Client: The target is the nucleoside-diphosphate kinase regulator from Chitinophagaceae: MKNKAKTPAAVKKHLLLTSDDHELLLFYLKGGTEVKSFDRSNIAALQEELKRAQLVDKADFPRDVVKINSRVKVKMEGKKEAMEFTVVTPDKADIRERKISVLAPVGTALLGFRKGQQVQWEVPAGKKTFTILEVKNE

The starting design is a 68-residue minibinder: QEFKSKEEQEVFFYLFVKGYLSGEDLAFREKMSEEVKKEMFEKGFKIKNPEELKKFLKEFIKKEKEKQ

The predicted pose of the binder on its target:
């Protein structure tokens, strides 16, 4: 049971990452303390994806693919207004600045997804579909 | 920028805290009354430090479990 939504078009099994992001993810996953803060099944799934990651130089990384430090705008099903937040490393997470850890379920679900794709998340009103409207990688 | 509504704040808070709670604690949260969920949101949303927020959430849920 994954919290991760899938595109119907066989968005395939290789997570796109820069080399820097790959190293950061491995560093935090080895850190132990922050891994313990998150659900173990979600972390295990991310670890498997990291083994199969396709590394892309930063200069060639697609501008519309979510990576660490991406500013992401999503729209929840049934709402007109978009929500904006930044995917960050765990040490930079900050709810008031709208910074969500890449190791949190929301962050791991977004990693590697593109503008136009959808993810499903549980919110207080139940499971909802969110559409990625914008990805800014600067 | 600032959140546009309390509903947006609650959705974002919920998505944020899913990173700090186990699946068991999340399931328990879903059983809590709406008043208790709002209390957790209102107190937790004010906490800036991620480590303090994590501690607050775990303690809040533990205390709610013990009220049975």
């Amino acid at each position: 049971m994954k919290n991760k939504a899938k595109t119907p078009a066989a968005v395939k099994k290789h997570l796109l990452l820069t080399s820097d992001d790959h190293e950061l993810l491995l560093f935090y996953l080895k850190g132990g303390t922050e891994v313990k803060s998150f659900d173990r099944s979600n972390i295990a799934a991310l670890q498997e994806e990291l083994k199969r990651a396709q590394l892309v130089d930063k200069a060639d990384f697609p501008r519309d693919v979510v990576k660490i430090n991406s500013r992401v705008k999503v729209k929840m099903e049934g709402k007109k207004e978009a929500m904006e937040f930044t995917v960050v490393t765990p040490d930079k997470a900050d709810i008031r600045e709208r910074k969500i850890s890449v190791l949190a379920p929301v962050g791991t679900a977004l990693l590697g997804f593109r503008k136009g794709q959808q993810v499903q998340w549980e919110v207080p009103a139940g499971k909802k579909t969110f559409t990625i409207l914008e990805v800014k990688n600067e | 920028q600032e959140f546009k509504s309390k509903e947006e704040q609650e959705v974002f808070f919920y998505l944020f805290v899913k990173g700090y709670l186990s699946g068991e604690d999340l399931a328990f949260r879903e059983k809590m009354s709406e008043e208790v969920k709002k209390e957790m949101f209102e107190k937790g949303f004010k906490i800036k430090n991620p480590e303090e927020l994590k501690k607050f959430l775990k303690e809040f849920i533990k205390k709610e479990k013990e009220k049975q």

Where do they meet?

Consultant: Every structure and outcome here is predicted, with no measurements behind it. The binder's first helix lies across a largely nonpolar surface that includes target Met83, Ile95, Ile100, Val106, Val123 and Pro124. The binder's opening loop meets target Arg98, and its third helix reaches target Ile95. Each candidate adds swaps to the incumbent, the best design so far, and is compared with it.

Client: Determine whether F3Y/F45I retains, exceeds, or falls short of the starting design's binding.

Consultant: It falls short in the prediction. Binder Phe3, in the opening loop, rests on target Arg98, and binder Phe45, in helix 3, on target Ile95. One gains a hydroxyl and the other loses its ring. Either could disturb the fit, but the candidate has no reliable placement, so its new contacts are unknown.

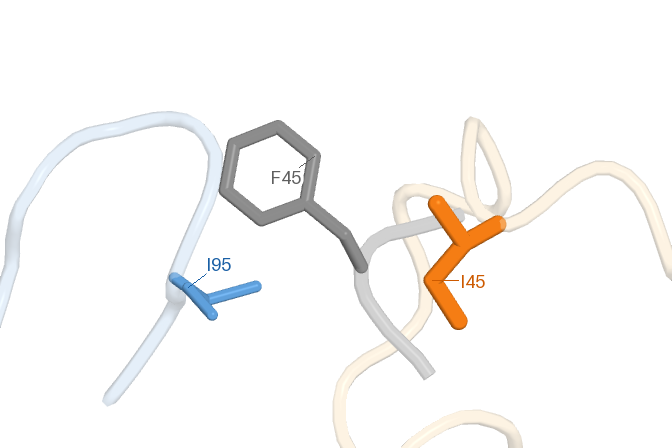
F45I near target Ile95, overlaid on the earlier pose, with the old side chain gray, the new one orange and target residues blue. The close-ups each come from a single predicted structure, whose polar contacts are dashed; some don't hold up in repeat predictions, and the text doesn't count them.

Client: Does Y14G/S22P bind more tightly than the incumbent?

Consultant: No, it is predicted to bind less tightly. Binder Tyr14, in helix 1, covers target Val123 and Pro124, while binder Ser22 is a loop residue with no lasting contact. Glycine removes the ring and tends to loosen helices. That may explain the loss, though the new pose is uncertain and the proline could contribute.

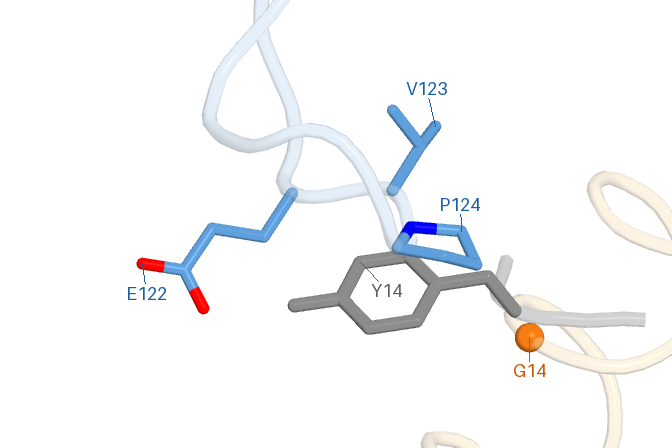
Y14G beside target Glu122, Val123 and Pro124.

Client: Is F45V/K48D a stronger binder?

Consultant: No, it is modelled as weaker, with no dependable pose. Valine may be too short to reach target Ile95 as binder Phe45 does. Binder Lys48, in a loop, only grazes target Asp94 and Arg96, but an aspartate there could be repelled by Asp94.

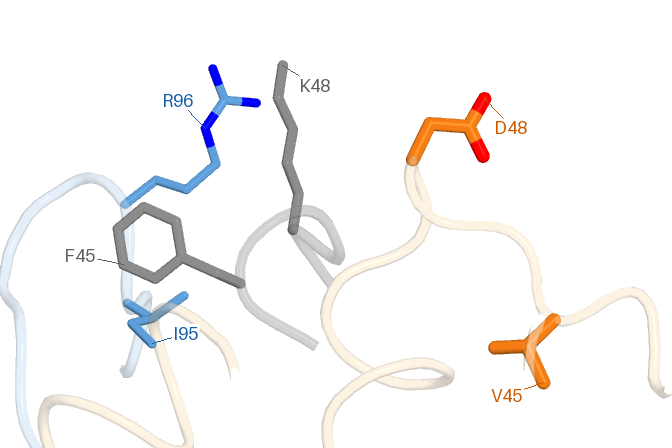
K48D and F45V overlaid on the earlier pose, with target Ile95 and Arg96.

Client: Does F12A/P50Q reduce binding?

Consultant: Yes, it reduces predicted binding. Binder Phe12, in helix 1, nestles among target Met83, Phe85, Ile95, Arg98 and Ile100, whereas binder Pro50, in helix 4, just brushes target Ala93. Alanine probably leaves a hollow in the interface, although the swaps come together and the new geometry is unresolved.

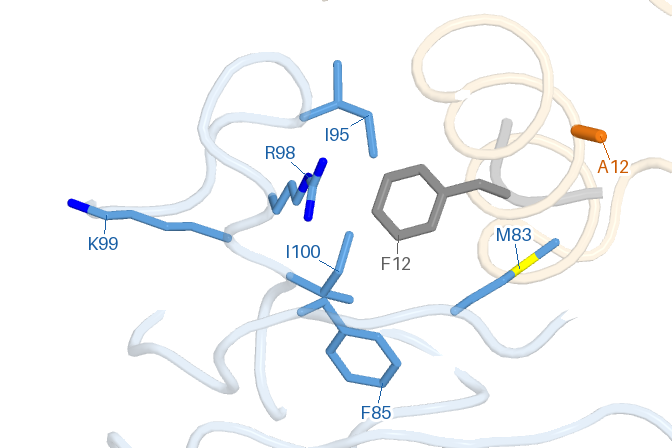
F12A among target Met83, Phe85, Ile95, Arg98 and Ile100.

Client: Will the target be bound less tightly after Q1H/F3L/F13S/Y14H?

Consultant: Yes, less tightly, by the prediction. Binder Gln1 hardly reaches target Arg98, but Phe3 leans on it. In the binder's first helix, Phe13 meets target Ile95 and Tyr14 meets target Val123 and Pro124. Smaller or more polar replacements plausibly weaken this packing, though no trustworthy pose shows how.

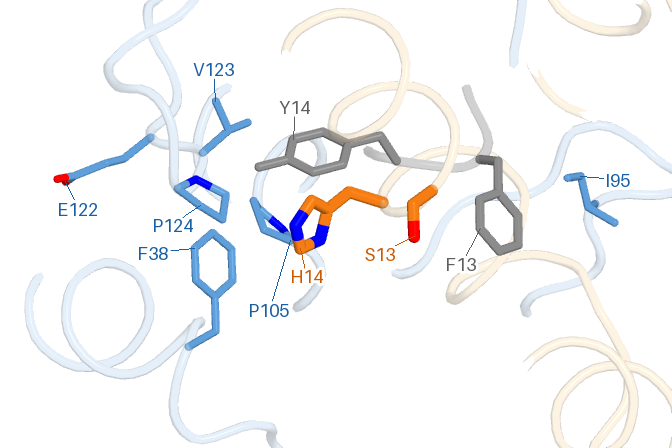
Y14H and F13S with target residues including Ile95, Val123 and Pro124.

Client: Claim: E2Q/F3L/G19Y/F45P is a better binder than the incumbent. Agree or disagree?

Consultant: Disagree; it is expected to bind worse, and its placement is unclear. Binder Glu2 makes a backbone hydrogen bond to target Arg98, which glutamine could keep. However, the binder loses the Phe3 and Phe45 rings, and proline may distort helix 3. Binder Gly19, in helix 1, skims target Phe38, Ala104 and Pro105, where tyrosine might not fit.

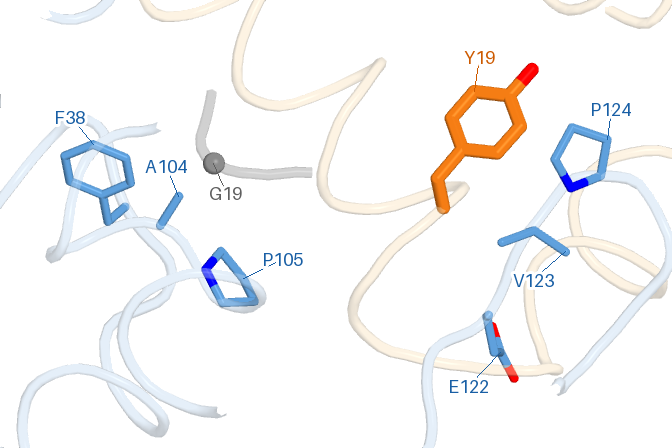
G19Y overlaid on the earlier pose, near target Phe38, Ala104 and Pro105.

Client: Does F12I/F16L retain, exceed, or fall short of the incumbent's binding?

Consultant: Its computed binding falls short. Binder Phe12 and Phe16, a helical turn apart, share target Ile95 and Ile100, and Phe16 also meets target Ala93 and Asp94. Both replacements are hydrophobic, which suggests that ring size or shape matters at one position or both. The new contacts cannot be assigned.

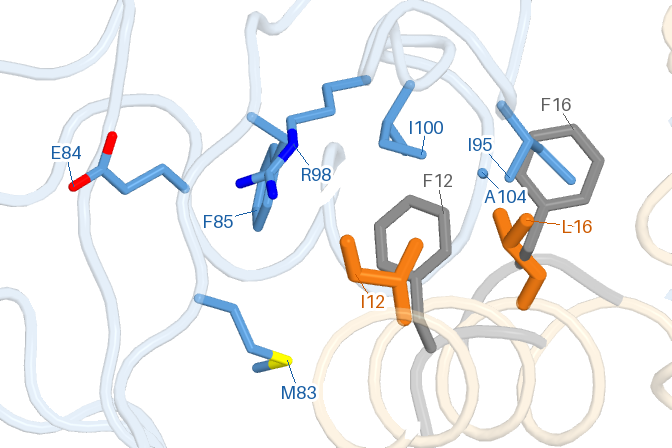
F12I and F16L with target Met83, Phe85, Ile95 and Ile100.

Client: Does Y14L/S22P bind more tightly?

Consultant: No, less tightly in the model, again without a settled pose. Leucine suits a helix better than glycine, yet may not replace the ring of binder Tyr14 against target Val123 and Pro124. Both those candidates carry S22P, so the proline could equally be responsible.

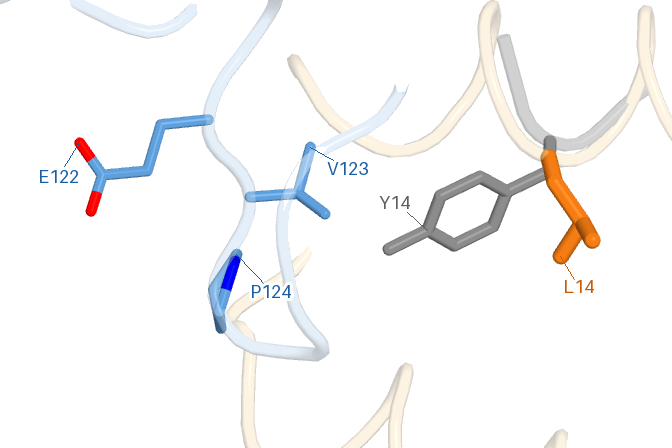
Y14L beside target Glu122, Val123 and Pro124.

Client: Is F3Y/F12P/Y14I/I47F stronger?

Consultant: No, it is predicted to be weaker. The binder's packing residues Phe3, Phe12 and Tyr14 all change, along with loop residue Ile47, which lightly touches target Ile95. Proline at binder position 12 removes a central ring and may kink helix 1, but with no credible pose that remains a suspicion.

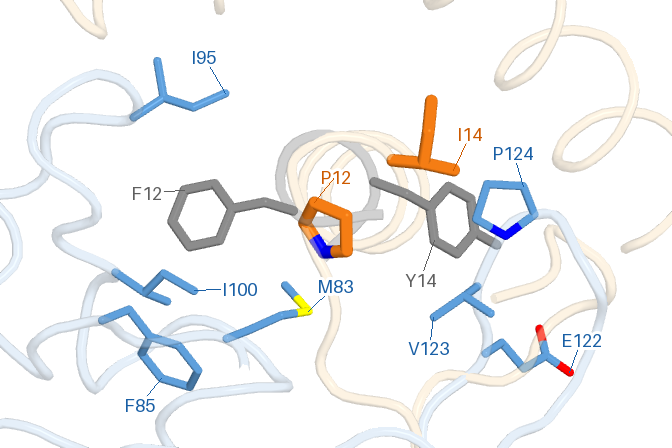
F12P and Y14I overlaid on the earlier pose, with target Met83, Ile95, Ile100, Val123 and Pro124.

Client: Does E2V/K18Q reduce binding?

Consultant: No, it greatly increases predicted binding, and this becomes the incumbent. Binder Val2 keeps the backbone hydrogen bond to target Arg98. In helix 1, binder Gln18 stays against target Pro105 but loses the lysine's hydrogen bond to the backbone of target Glu122. Binder Leu15 trades target Trp121 for Met83 and Phe130, and binder Tyr14 leaves target Val123 and Pro124. These mixed changes do not readily explain so large a gain.

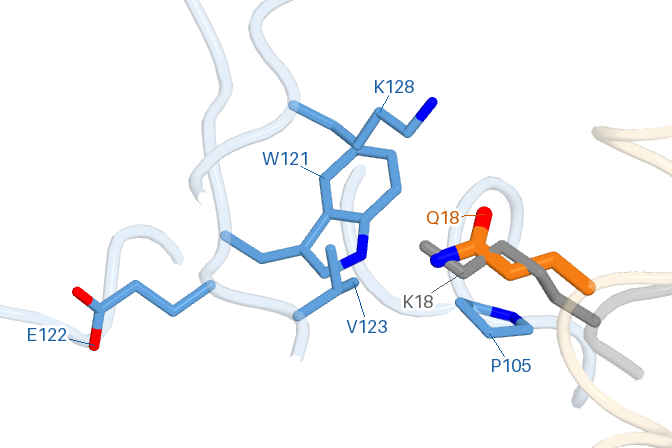
K18Q with target Pro105, Trp121 and Glu122.

Client: Will the target be bound less tightly after K6P/A27E?

Consultant: No, far more tightly in the prediction, so both swaps carry forward. Binder position 6, early in helix 1, has no persistent contact before or after. In helix 2, binder Glu27 reaches target Pro124, which alanine did not, presumably using its longer carbon chain. Packing also appears between binder Val2 and target Arg98, binder Phe3 and target Ile95, and binder Tyr14 and target Val123. The whole binder may sit more snugly, through either swap or both.

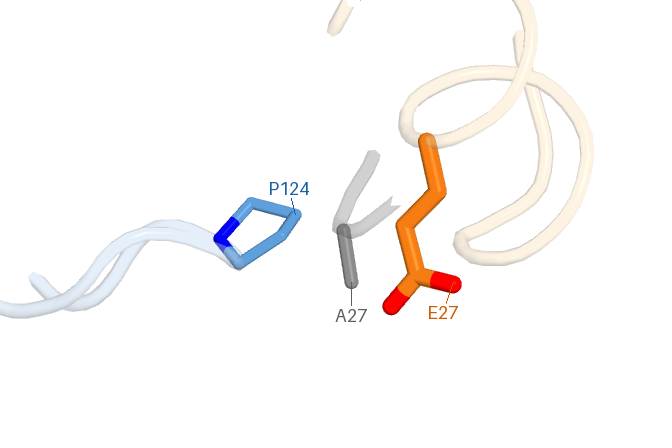
A27E beside target Pro124.

Client: Claim: E7Q/V11L/E30L/G44A binds better than the incumbent. Agree or disagree?

Consultant: Agree, it is computed to bind better and becomes the incumbent. In helix 1, binder Gln7 removes a negative charge near target Glu81. Binder Val11 met target Met76, Lys79 and Met83; Leu11 spans target Met83 and Val123. In helix 2, binder Leu30 settles on target Pro124 where glutamate had no regular partner, and binder Tyr14 regains that proline too. Binder Ala44, in helix 3, only skirts target Ile95, as glycine did.

Less repulsion and more nonpolar cover may together outweigh the losses: binder Phe12 leaves target Phe85, and binder Gln18 drops a hydrogen bond it had acquired with target Trp121.

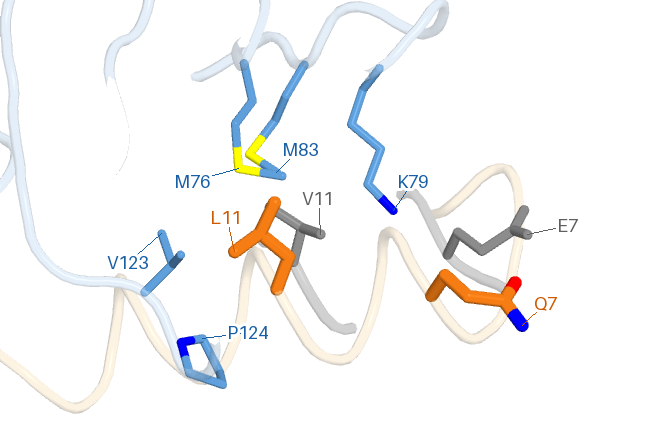
V11L and E7Q with target Met76, Lys79, Met83, Val123 and Pro124.

Client: Determine whether V2E/L11E retains, exceeds, or falls short of that binding.

Consultant: It is predicted to fall far short, with no reliable pose. Binder Val2 lies against target Arg98, and binder Leu11 against target Met83 and Val123. Burying a charge between those nonpolar side chains is probably costly, though restoring binder Glu2 may also hurt.

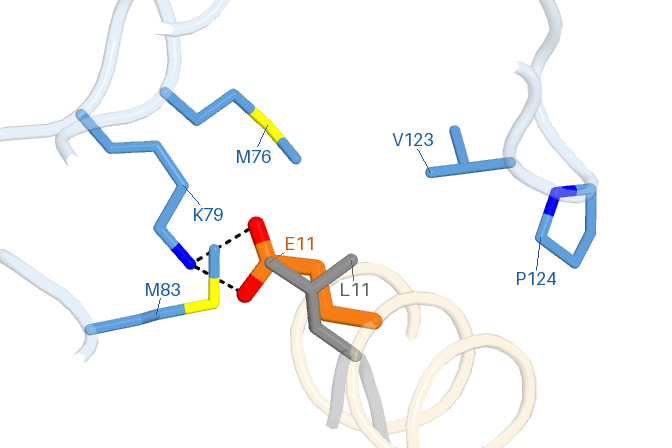
L11E with target Met76, Lys79, Met83 and Val123.

Client: Does E8D/F16Y/F45A/K54E bind more tightly?

Consultant: No, far less tightly as modelled, and its position is uncertain. Binder Glu8, in helix 1, forms a salt bridge with target Arg98 that the shorter aspartate may miss. Tyrosine adds a hydroxyl where binder Phe16 fits against target Ile95 and Ile100, and alanine removes the ring that binder Phe45 lays on target Ile95 and Arg96. Binder Lys54, in helix 4, turns acidic near target Glu34. Any of these could contribute.

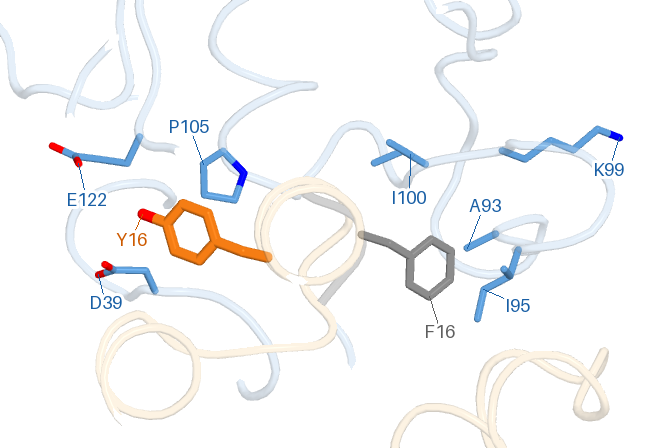
F16Y overlaid on the earlier pose, with target Ala93, Ile95 and Ile100.

Client: Is L11P/L15H/L30D/E51V a stronger binder?

Consultant: No, it is expected to be much weaker. Binder Pro11 merely brushes target Met83, giving up leucine's packing, and may bend helix 1. Binder Asp30 loses target Pro124, as does binder Tyr14, while binder Val2 and Pro50 also shed packing. Binder His15 keeps leucine's contact with target Val106 and adds Met83 and Phe130, but a polar ring may suit those greasy neighbours poorly. Removing the charge of binder Glu51, in helix 4 near target Glu34, does not rescue the combination.

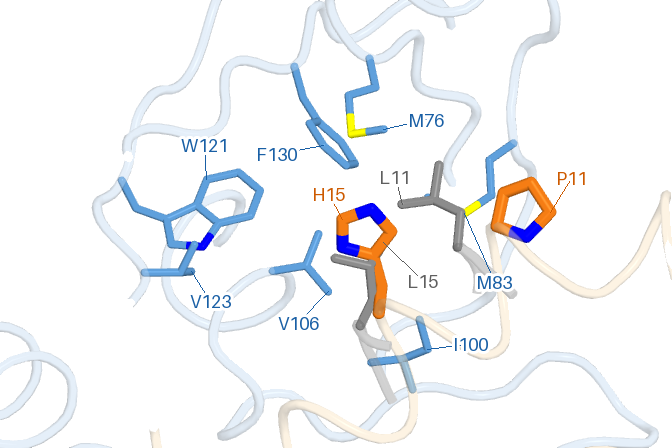
L15H and L11P with target Met83, Val106, Val123 and Phe130.

Client: Does V2I/F3L/K46L/E51L reduce binding?

Consultant: Yes, predicted binding drops sharply. Binder Ile2 lacks valine's backbone hydrogen bond and packing with target Arg98. Binder Leu3 only grazes that arginine, whereas phenylalanine pressed on both it and target Ile95. Binder position 46, in helix 3, stays marginal to target Arg96, and binder Leu51 makes no lasting contact. A loosened opening loop is a plausible cause, apparently outweighing a new salt bridge from binder Lys48 to target Asp94 and the return of binder Phe12 to target Phe85.

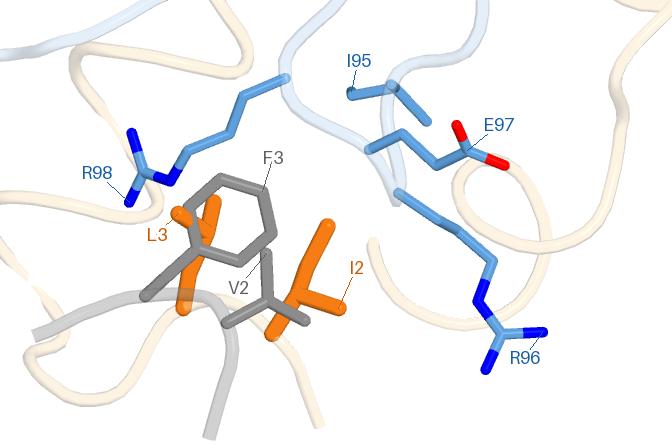
V2I and F3L beside target Ile95, Arg96, Glu97 and Arg98.

Client: Will the target be bound less tightly after V2E/S5T/F45E/K54L?

Consultant: Yes, far less tightly by the prediction, with no clear pose. Glutamates replace binder Val2, against target Arg98, and binder Phe45, against target Ile95 and Arg96. Any attraction to those arginines seems not to repay the lost packing. The binder's Ser5, in the opening loop, and Lys54 scarcely touch the target, although their swaps cannot be cleared.

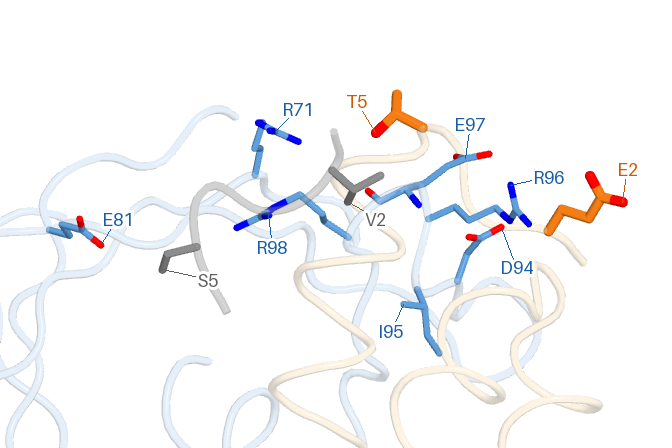
V2E and S5T overlaid on the earlier pose, with target Glu81, Arg96 and Arg98.

Client: Which design is best overall?

Consultant: The one carrying E2V/K6P/E7Q/V11L/K18Q/A27E/E30L/G44A, predicted to bind far better than the start, with a confidently modelled interface: QVFKSPQEQELFFYLFVQGYLSGEDLEFRLKMSEEVKKEMFEKAFKIKNPEELKKFLKEFIKKEKEKQ

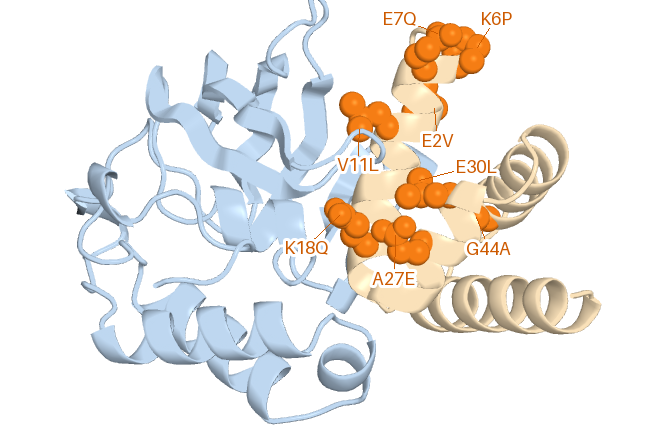
The final complex, with the target pale blue, the binder pale orange and side chains that differ from the start as orange spheres.

Client: So what does this target want from a binder?

Consultant: The predictions favor a broad nonpolar face, though no swap appears alone, so each position's role is inferred. They favor phenylalanine at binder positions 3, 12, 13, 16 and 45, gathered around target Ile95, with 12 and 16 also covering target Ile100. Leucine suits binder position 11 against target Met83 and Val123, and position 15 against target Val106, while binder Tyr14 and Leu30 cover target Pro124.

At the edges, binder Val2 holds target Arg98 by packing and a backbone hydrogen bond, and binder Glu8 adds a salt bridge to it. Binder Gln18 rests on target Pro105 and, in the final design, hydrogen-bonds to the backbone of target Glu122. Binder Pro6 and Glu27 are worth keeping as a pair, though neither ends with a firm contact.

The predictions disfavor candidates that shrink the aromatic cluster, put charges at packing positions, pull the opening loop off target Arg98, or place proline at helical contact positions such as the binder's 11, 12 and 45.